# Design review: a nanobody against an Fe2OG dioxygenase domain

The target is an Fe2OG dioxygenase domain-containing protein from Actinomycetes.

Target sequence: MNAYEPPHIPGLELPGPTFAVPAPPPVPAPEAAVATDGTPGPGGLDWRALAAELDREGVALTPPLLSPEHCAALRDLFDDPAAFRSTVTMARHRFGEGLYRYFSYPLPALVQELREQLYPPLAQIANDWARRLGQPPFAPSLDGMLAQCSAAGQLRPTPLVLRYEQGGYNCLHQDVYGDLTFPLQVAVMLDRPDEDFTGGESVFVEQRPRAQSRPVVKRPVQGQGMIFTVNHRPVRSARGWSRVALRHGVSAVHSGQRHVLGVIFHDAR

The site is a loop and its neighbouring helices, and the binder is a 115-residue nanobody, numbered sequentially along its chain.

Starting sequence: EVQLVESGGGLVQAGESLRLSCAASGSISSFSTVGWYRQPPGKQREGVAAIYSSGSIQYAESVKGRFAISKANAKNTVYLQMNSLRPEDTAVYYCKVYDSIKPYWGQGTQVTVSS

Computed backbone of the complex, before any changes:
Amino acid sequence: MNAYEPPHIPGLELPGPTFAVPAPPPVPAPEAAVATDGTPGPGGLDWRALAAELDREGVALTPPLLSPEHCAALRDLFDDPAAFRSTVTMARHRFGEGLYRYFSYPLPALVQELREQLYPPLAQIANDWARRLGQPPFAPSLDGMLAQCSAAGQLRPTPLVLRYEQGGYNCLHQDVYGDLTFPLQVAVMLDRPDEDFTGGESVFVEQRPRAQSRPVVKRPVQGQGMIFTVNHRPVRSARGWSRVALRHGVSAVHSGQRHVLGVIFHDAR
Amino acid sequence: EVQLVESGGGLVQAGESLRLSCAASGSISSFSTVGWYRQPPGKQREGVAAIYSSGSIQYAESVKGRFAISKANAKNTVYLQMNSLRPEDTAVYYCKVYDSIKPYWGQGTQVTVSS
């Protein structure tokens, strides 16, 4: 039984141009929740605005999803190997310089709660994308999605913590964990940029049909989430919808340590 | 303010079953996310099973299919049915109960499985 890694890490392939595929009109974004009292958490997110930002950029920033105290707890958990099923050294796989550790089931309660709360509105966005691209829909609940994964032989949890130190970086890549892949992922910054670390920008590169690559750079603050495209997202074309590939990575960390919680919504083989 | 009392541990032979209970007392506003953890001799504490506030249930791979977690909200009690026990299941078993976002741990109950 392989407990160490997902079976497939794409990283160096550039996607070719896609052919336009006529698609039905887009489904409206999920109804946005109104921000409440400023308490960190996934409640109160403006999902209409986030969906629009994802459609435009392929990546969207949330307000803080975790308190500073929860960020510290998850960061400290990185040093507890009993919480994790697998540790991956990025250099051994030519992904960059750093470590990432995948959690075991049962997940920490905080991580499971984020996964469950974020999934339904992300599934609405993903299903609007699937409709535009002529693809089958994902289940509306996390339990349903994970049941689909289980039926496909994908049983291993994919939430993880990544750590970079001085000189650390992550090459541009796309994550693939099996036949069934959810197209959106959330990364939550656990450390404070310009205080706990320097450098380490989140970099996203998009290849549009018949165009040069377009970069997007984000610098989330502690607790802030980045929702981003894992594989492809739909873009308007002359005859309907085509798809653009998105690759993501991390620029070099110049000092300190940079920890990120990765929240992935499908299990791995 | 909140006390957790585990019971049901003991010495058993491989292949036998035990049922652990954890009763919560004191002021608890909700009994939402509950779990069982264990610490084998000389090893770090590890998760065994959890029921989350959503009702979702997860198990460690090593116990899946052999252990079953359940709860009785009216009694503020969580259970762990442990079947087909193996010597590697020997550990101190702890329950964990959340009251809102603050976790509470029990004192632990010893389970010893002899071959």

Initially, CDR2 makes most of the contacts, meeting target Tyr105, Pro106, Leu107, Ala109, Gln112, Glu116 and Asp143. All structures and binding outcomes here are computational estimates, and none has been measured. Every mutation is in the binder and is compared with the parent sequence, the best design up to that point.

## 1. p.Thr33Ser, p.Asp99Asn and p.Ser100Leu

Thr33 in CDR1 grazes target Ala109 and Glu113, while Asp99 and Ser100 in CDR3 make no lasting contact. Swapping in all three mutations is predicted to leave a weaker binder, so the parent stays. In a different pose, Ser33 hydrogen-bonds to the target's Leu107 backbone and rests against Ala109, while Asn99 and Leu100 find no partner. No single mutation can be blamed.

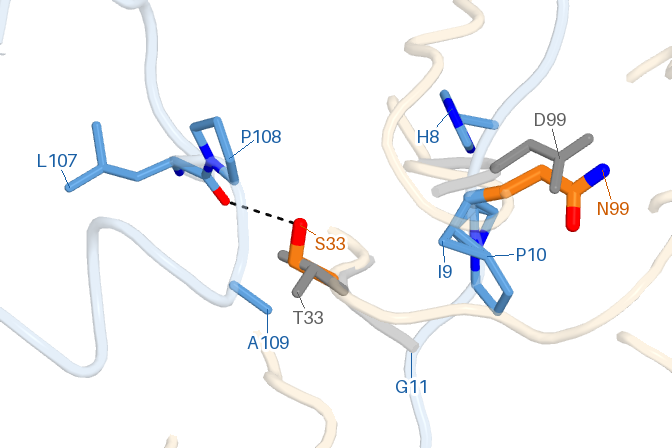
The p.Thr33Ser and p.Asp99Asn sites near target Leu107, Pro108 and Ala109, with poses overlaid, old side chains gray, new ones orange and target residues blue. The close-ups each come from a single predicted structure, whose polar contacts are dashed; the text goes by what most predictions agree on, which may be fewer bonds.

## 2. p.Tyr98Ser

Tyr98 in CDR3 lies against target Ala109. Once serine is adopted, the modelled binder holds the target more tightly, and this design becomes the parent. Ser98 has no stable contact, but the pose shifts and binder Ile101 gains packing against target His70 and Ala73. Removing the ring may let CDR3 settle against that helix.

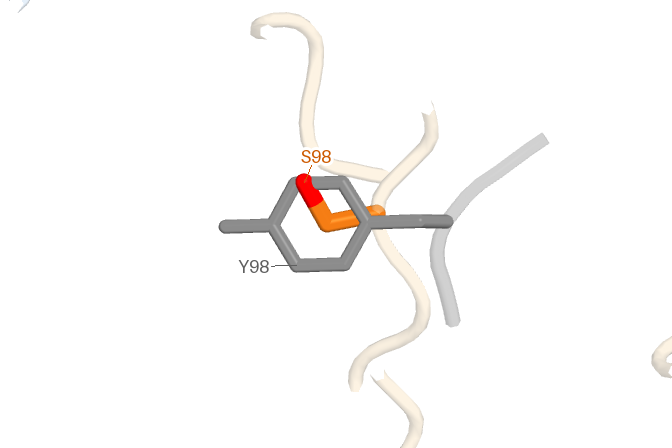
Overlaid poses at p.Tyr98Ser, with no target residue near enough to draw.

## 3. p.Ser32Leu, p.Tyr59Trp and p.Ile101Leu

Ser32 in CDR1 brushes target Ala109 and Glu113, Tyr59 in CDR2 brushes Tyr105, and Ile101 in CDR3 packs against Glu69, His70 and Ala73. Predicted affinity comes out about even, and the parent is retained. The pose shifts: Leu32 leans on Ala109, Trp59 remains peripheral, and Leu101 loses Ala73. Small gains and losses may cancel.

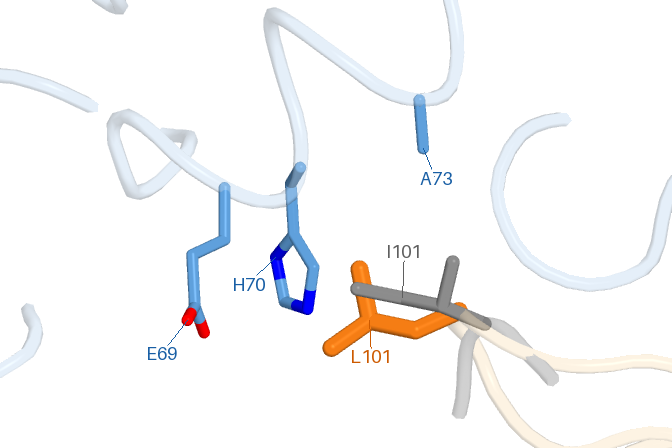
The p.Ile101Leu site beside target Glu69, His70 and Ala73.

## 4. p.Asp99Asn

Asp99 in CDR3 has no regular target partner. The computed call for asparagine is that binding is essentially flat, so the parent stands. Although the pose shifts, Asn99 is equally unengaged, which suggests the charge here matters little.

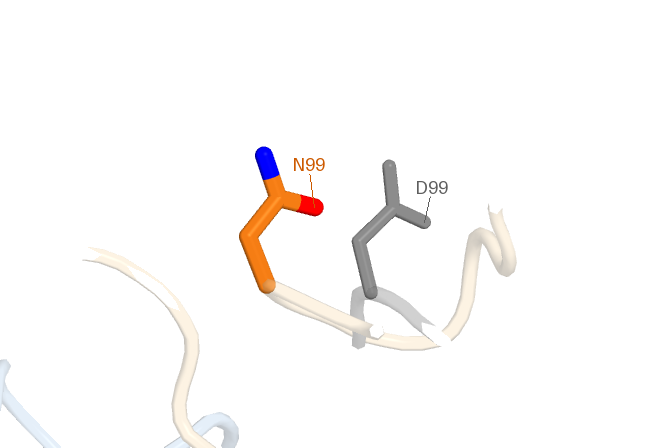
The p.Asp99Asn site, with no target residue within drawing range.

## 5. p.Ser53Thr

Ser53 in CDR2 hydrogen-bonds to target Glu113. Adding threonine's methyl group should make little difference to binding, and the mutation is not kept. Thr53 loses the bond and forms no other lasting contact, so that interaction appears dispensable.

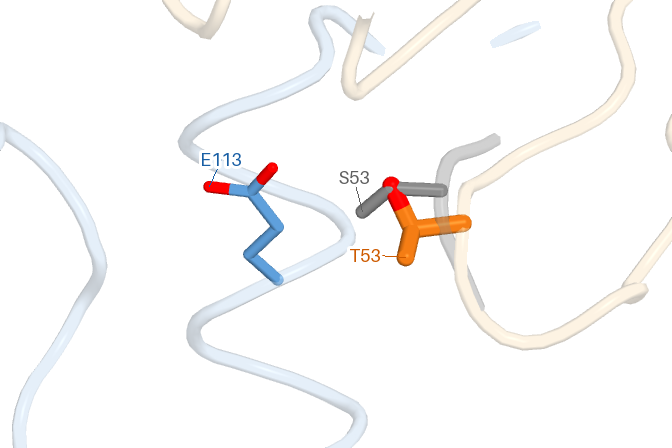
The p.Ser53Thr site and target Glu113.

## 6. p.Ser100Asn

Ser100 in CDR3 lightly touches target His70 and Leu110. Swapping in asparagine is expected to leave an about equally good binder, so the parent is unchanged. Asn100 packs against Leu110 and hydrogen-bonds to its backbone and to Glu113. Such bonds may only repay the cost of stripping water from the polar groups.

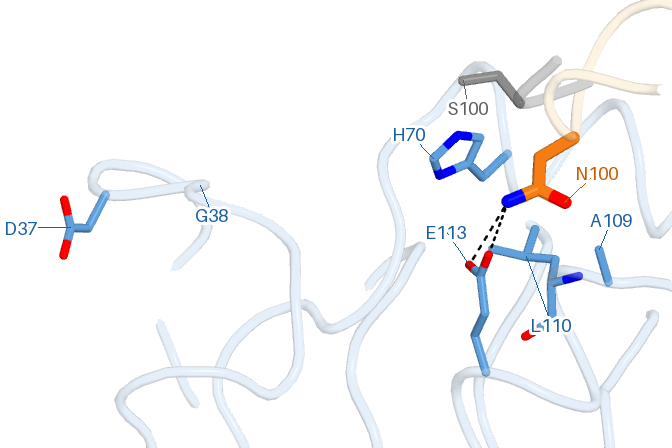
The p.Ser100Asn site near target His70, Leu110 and Glu113.

## 7. p.Thr33Ser

Thr33 in CDR1 now just grazes target Ala109. With serine adopted on its own, the binder is predicted to bind more tightly, making this the new parent. Ser33 grazes the same residue, so contacts do not explain the gain. Losing the branching methyl group may relieve crowding.

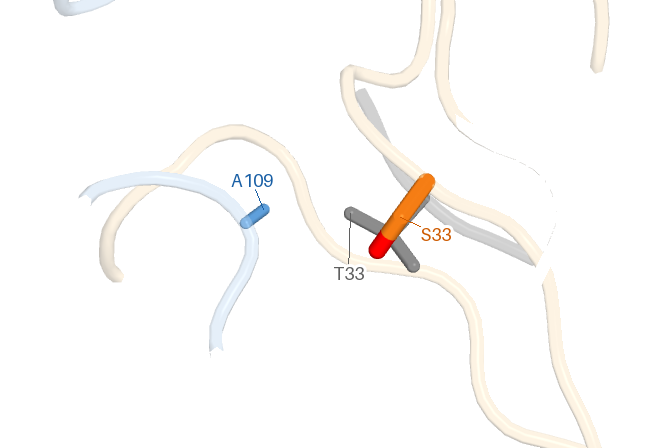
The p.Thr33Ser site beside target Ala109.

## 8. p.Asp99Asn

With Ser33 in place, Asp99 in CDR3 still lacks a stable contact. The modelled affinity of the asparagine variant comes out roughly level, and the parent remains. Again the pose shifts without engaging Asn99, so the position seems indifferent to acid or amide.

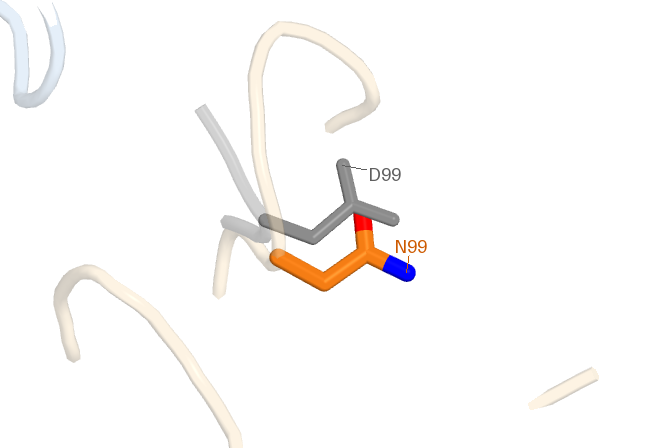
Overlaid poses at p.Asp99Asn, with no target residue close enough to show.

## 9. p.Ser98Arg

Ser98 in CDR3 skims target Ala109. For arginine, the call is that predicted binding is down, and serine stays. Arg98 only brushes Ala109 and Leu110 and forms no salt bridge. A long, charged side chain probably suits this nonpolar spot poorly.

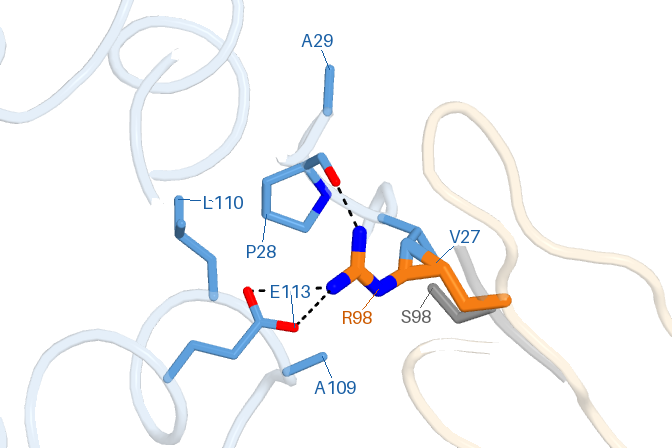
Overlaid poses at p.Ser98Arg, near target Ala109, Leu110 and Glu113.

## 10. p.Asp99Asn, p.Ser100Leu and p.Lys102Arg

In CDR3, Ser100 now hydrogen-bonds to target Glu113, while Asp99 and Lys102 have no lasting partners. Adding these three mutations should make binding tighter, and all pass into the parent sequence.

Leu100 packs against target Leu110 and Glu113 and forms a backbone-to-backbone hydrogen bond with Leu110. Asn99 and Arg102 stay unengaged, and binder Ser32 loses a hydrogen bond to Glu113. Leucine's nonpolar packing is a plausible cause, but its effect is not separated from the others. It makes no steady contact in design 1, where Tyr98 is present, so it may depend on how CDR3 sits.

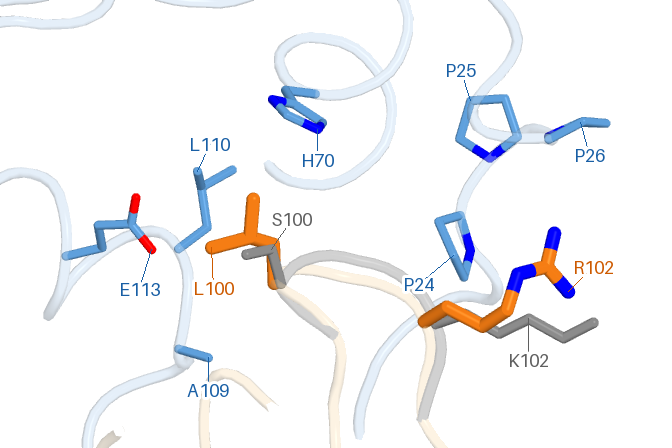
Overlaid poses at p.Ser100Leu and p.Lys102Arg, with target His70, Ala109, Leu110 and Glu113.

## 11. p.Ser98Phe

Ser98 in CDR3 has only glancing contact with target Ala109. Swapping in phenylalanine is predicted to leave a much weaker binder, so the parent holds. Phe98 packs against Ala109, but the pose shifts: binder Leu100 loses its packing against Leu110 and Glu113, and binder Ser56 loses its hydrogen bond to Asp143. Since tyrosine, arginine and phenylalanine all trail serine, bulk is the likely problem.

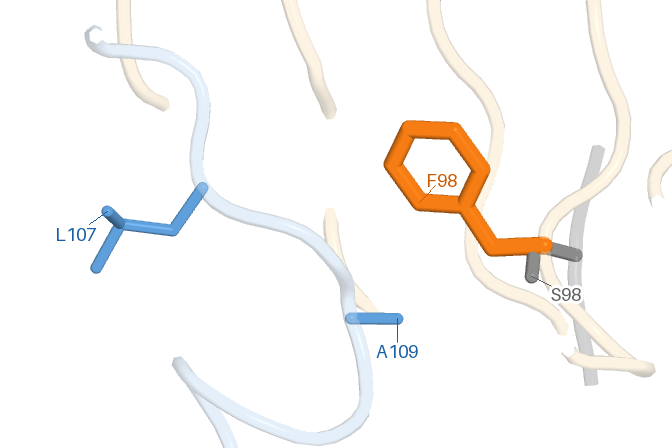
The p.Ser98Phe site beside target Leu107 and Ala109.

## 12. p.Tyr52Val

Tyr52 in CDR2 hydrogen-bonds to the target's Leu107 backbone and packs against Ala109 and Gln112. Once valine is adopted, the binder is expected to bind far more loosely, and tyrosine is retained. The variant cannot be placed reliably on the target, so its contacts are unknown. Valine has neither the ring's reach nor its hydroxyl, and either loss could matter.

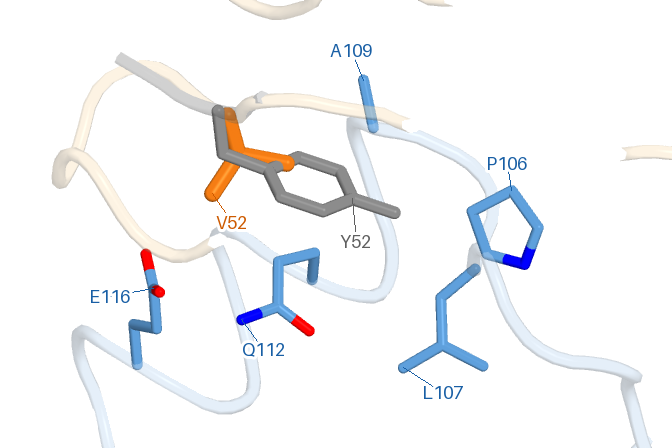
The p.Tyr52Val variant laid onto the parent's pose, near target Leu107, Ala109 and Gln112.

## 13. p.Ser33His

Ser33 in CDR1 sits at the edge of contact with target Ala109. The histidine variant's computed affinity comes out far behind, and it is dropped. His33 presses against Ala109 and the binder takes a different pose, suggesting that the parent's arrangement has no room for a ring.

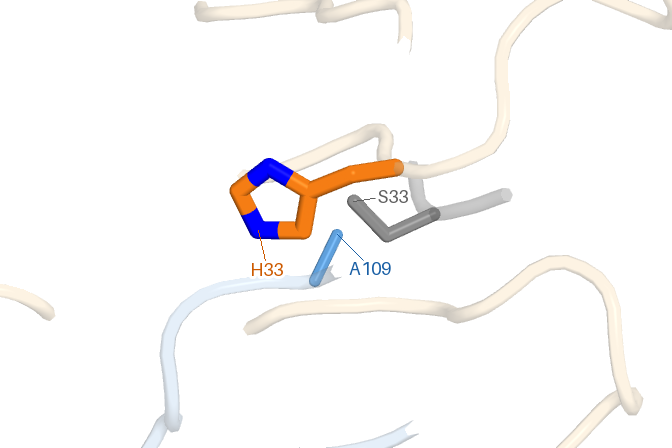
The p.Ser33His site and target Ala109.

## 14. p.Ser33Thr

This mutation restores the original CDR1 residue where Ser33 grazes target Ala109. The call is that modelled binding is down, so serine remains. Thr33 makes the same light contact, but the pose differs. In line with designs 7 and 13, even one extra methyl group appears unwelcome.

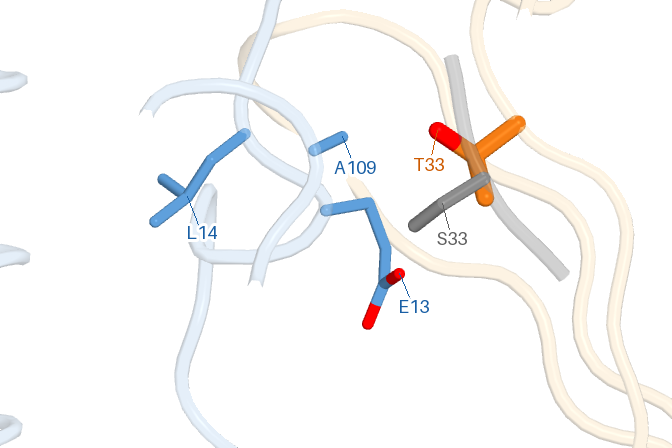
The p.Ser33Thr site with target Glu13, Leu14 and Ala109.

## The resulting nanobody

Design 10 is the best overall, carrying p.Thr33Ser, p.Tyr98Ser, p.Asp99Asn, p.Ser100Leu and p.Lys102Arg. It is predicted to bind far better than the starting sequence, with a confidently modelled interface.

Final sequence: EVQLVESGGGLVQAGESLRLSCAASGSISSFSSVGWYRQPPGKQREGVAAIYSSGSIQYAESVKGRFAISKANAKNTVYLQMNSLRPEDTAVYYCKVSNLIRPYWGQGTQVTVSS

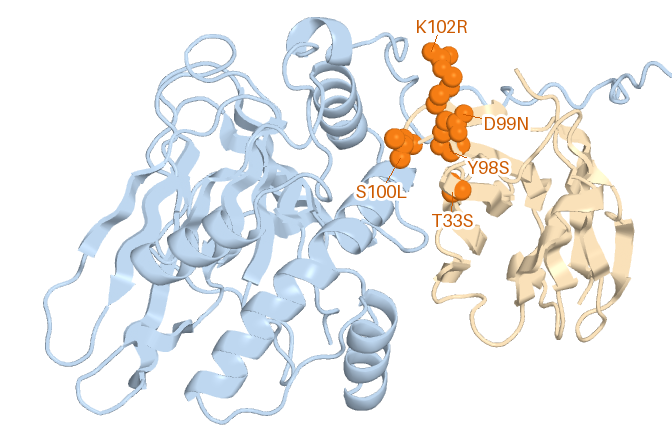
The final complex, with the target pale blue, the binder pale orange and side chains that differ from the start as orange spheres.

## What the target wants

The predictions favor keeping the CDR2 contacts, notably Tyr52, whose ring and hydroxyl suit target Leu107, Ala109 and Gln112. Nearby, binder Ala50 packs against Pro106, and Gln58 packs against Tyr105 and Pro106 while hydrogen-bonding to the Leu107 backbone and Gln112. Binder Ser54 and Ser56 offer small polar side chains to Glu116, with Ser56 also reaching Asp143. Of these five positions, only 52 is tested by mutation.

In CDR3, the favored design has aliphatic side chains against the target's helices: Leu100 on Leu110 and Glu113, and Ile101 on Glu69, His70, Ala73 and Leu110. Neither is tested in isolation. Extra hydrogen bonds from Asn100 bring no clear predicted gain, nor does neutralising Asp99 alone.

Above all, the predictions favor small side chains at binder positions 33 and 98, beside target Ala109, with serine the best tried at both. They argue against threonine or histidine at 33, aromatic rings or arginine at 98, and trading Tyr52 for valine.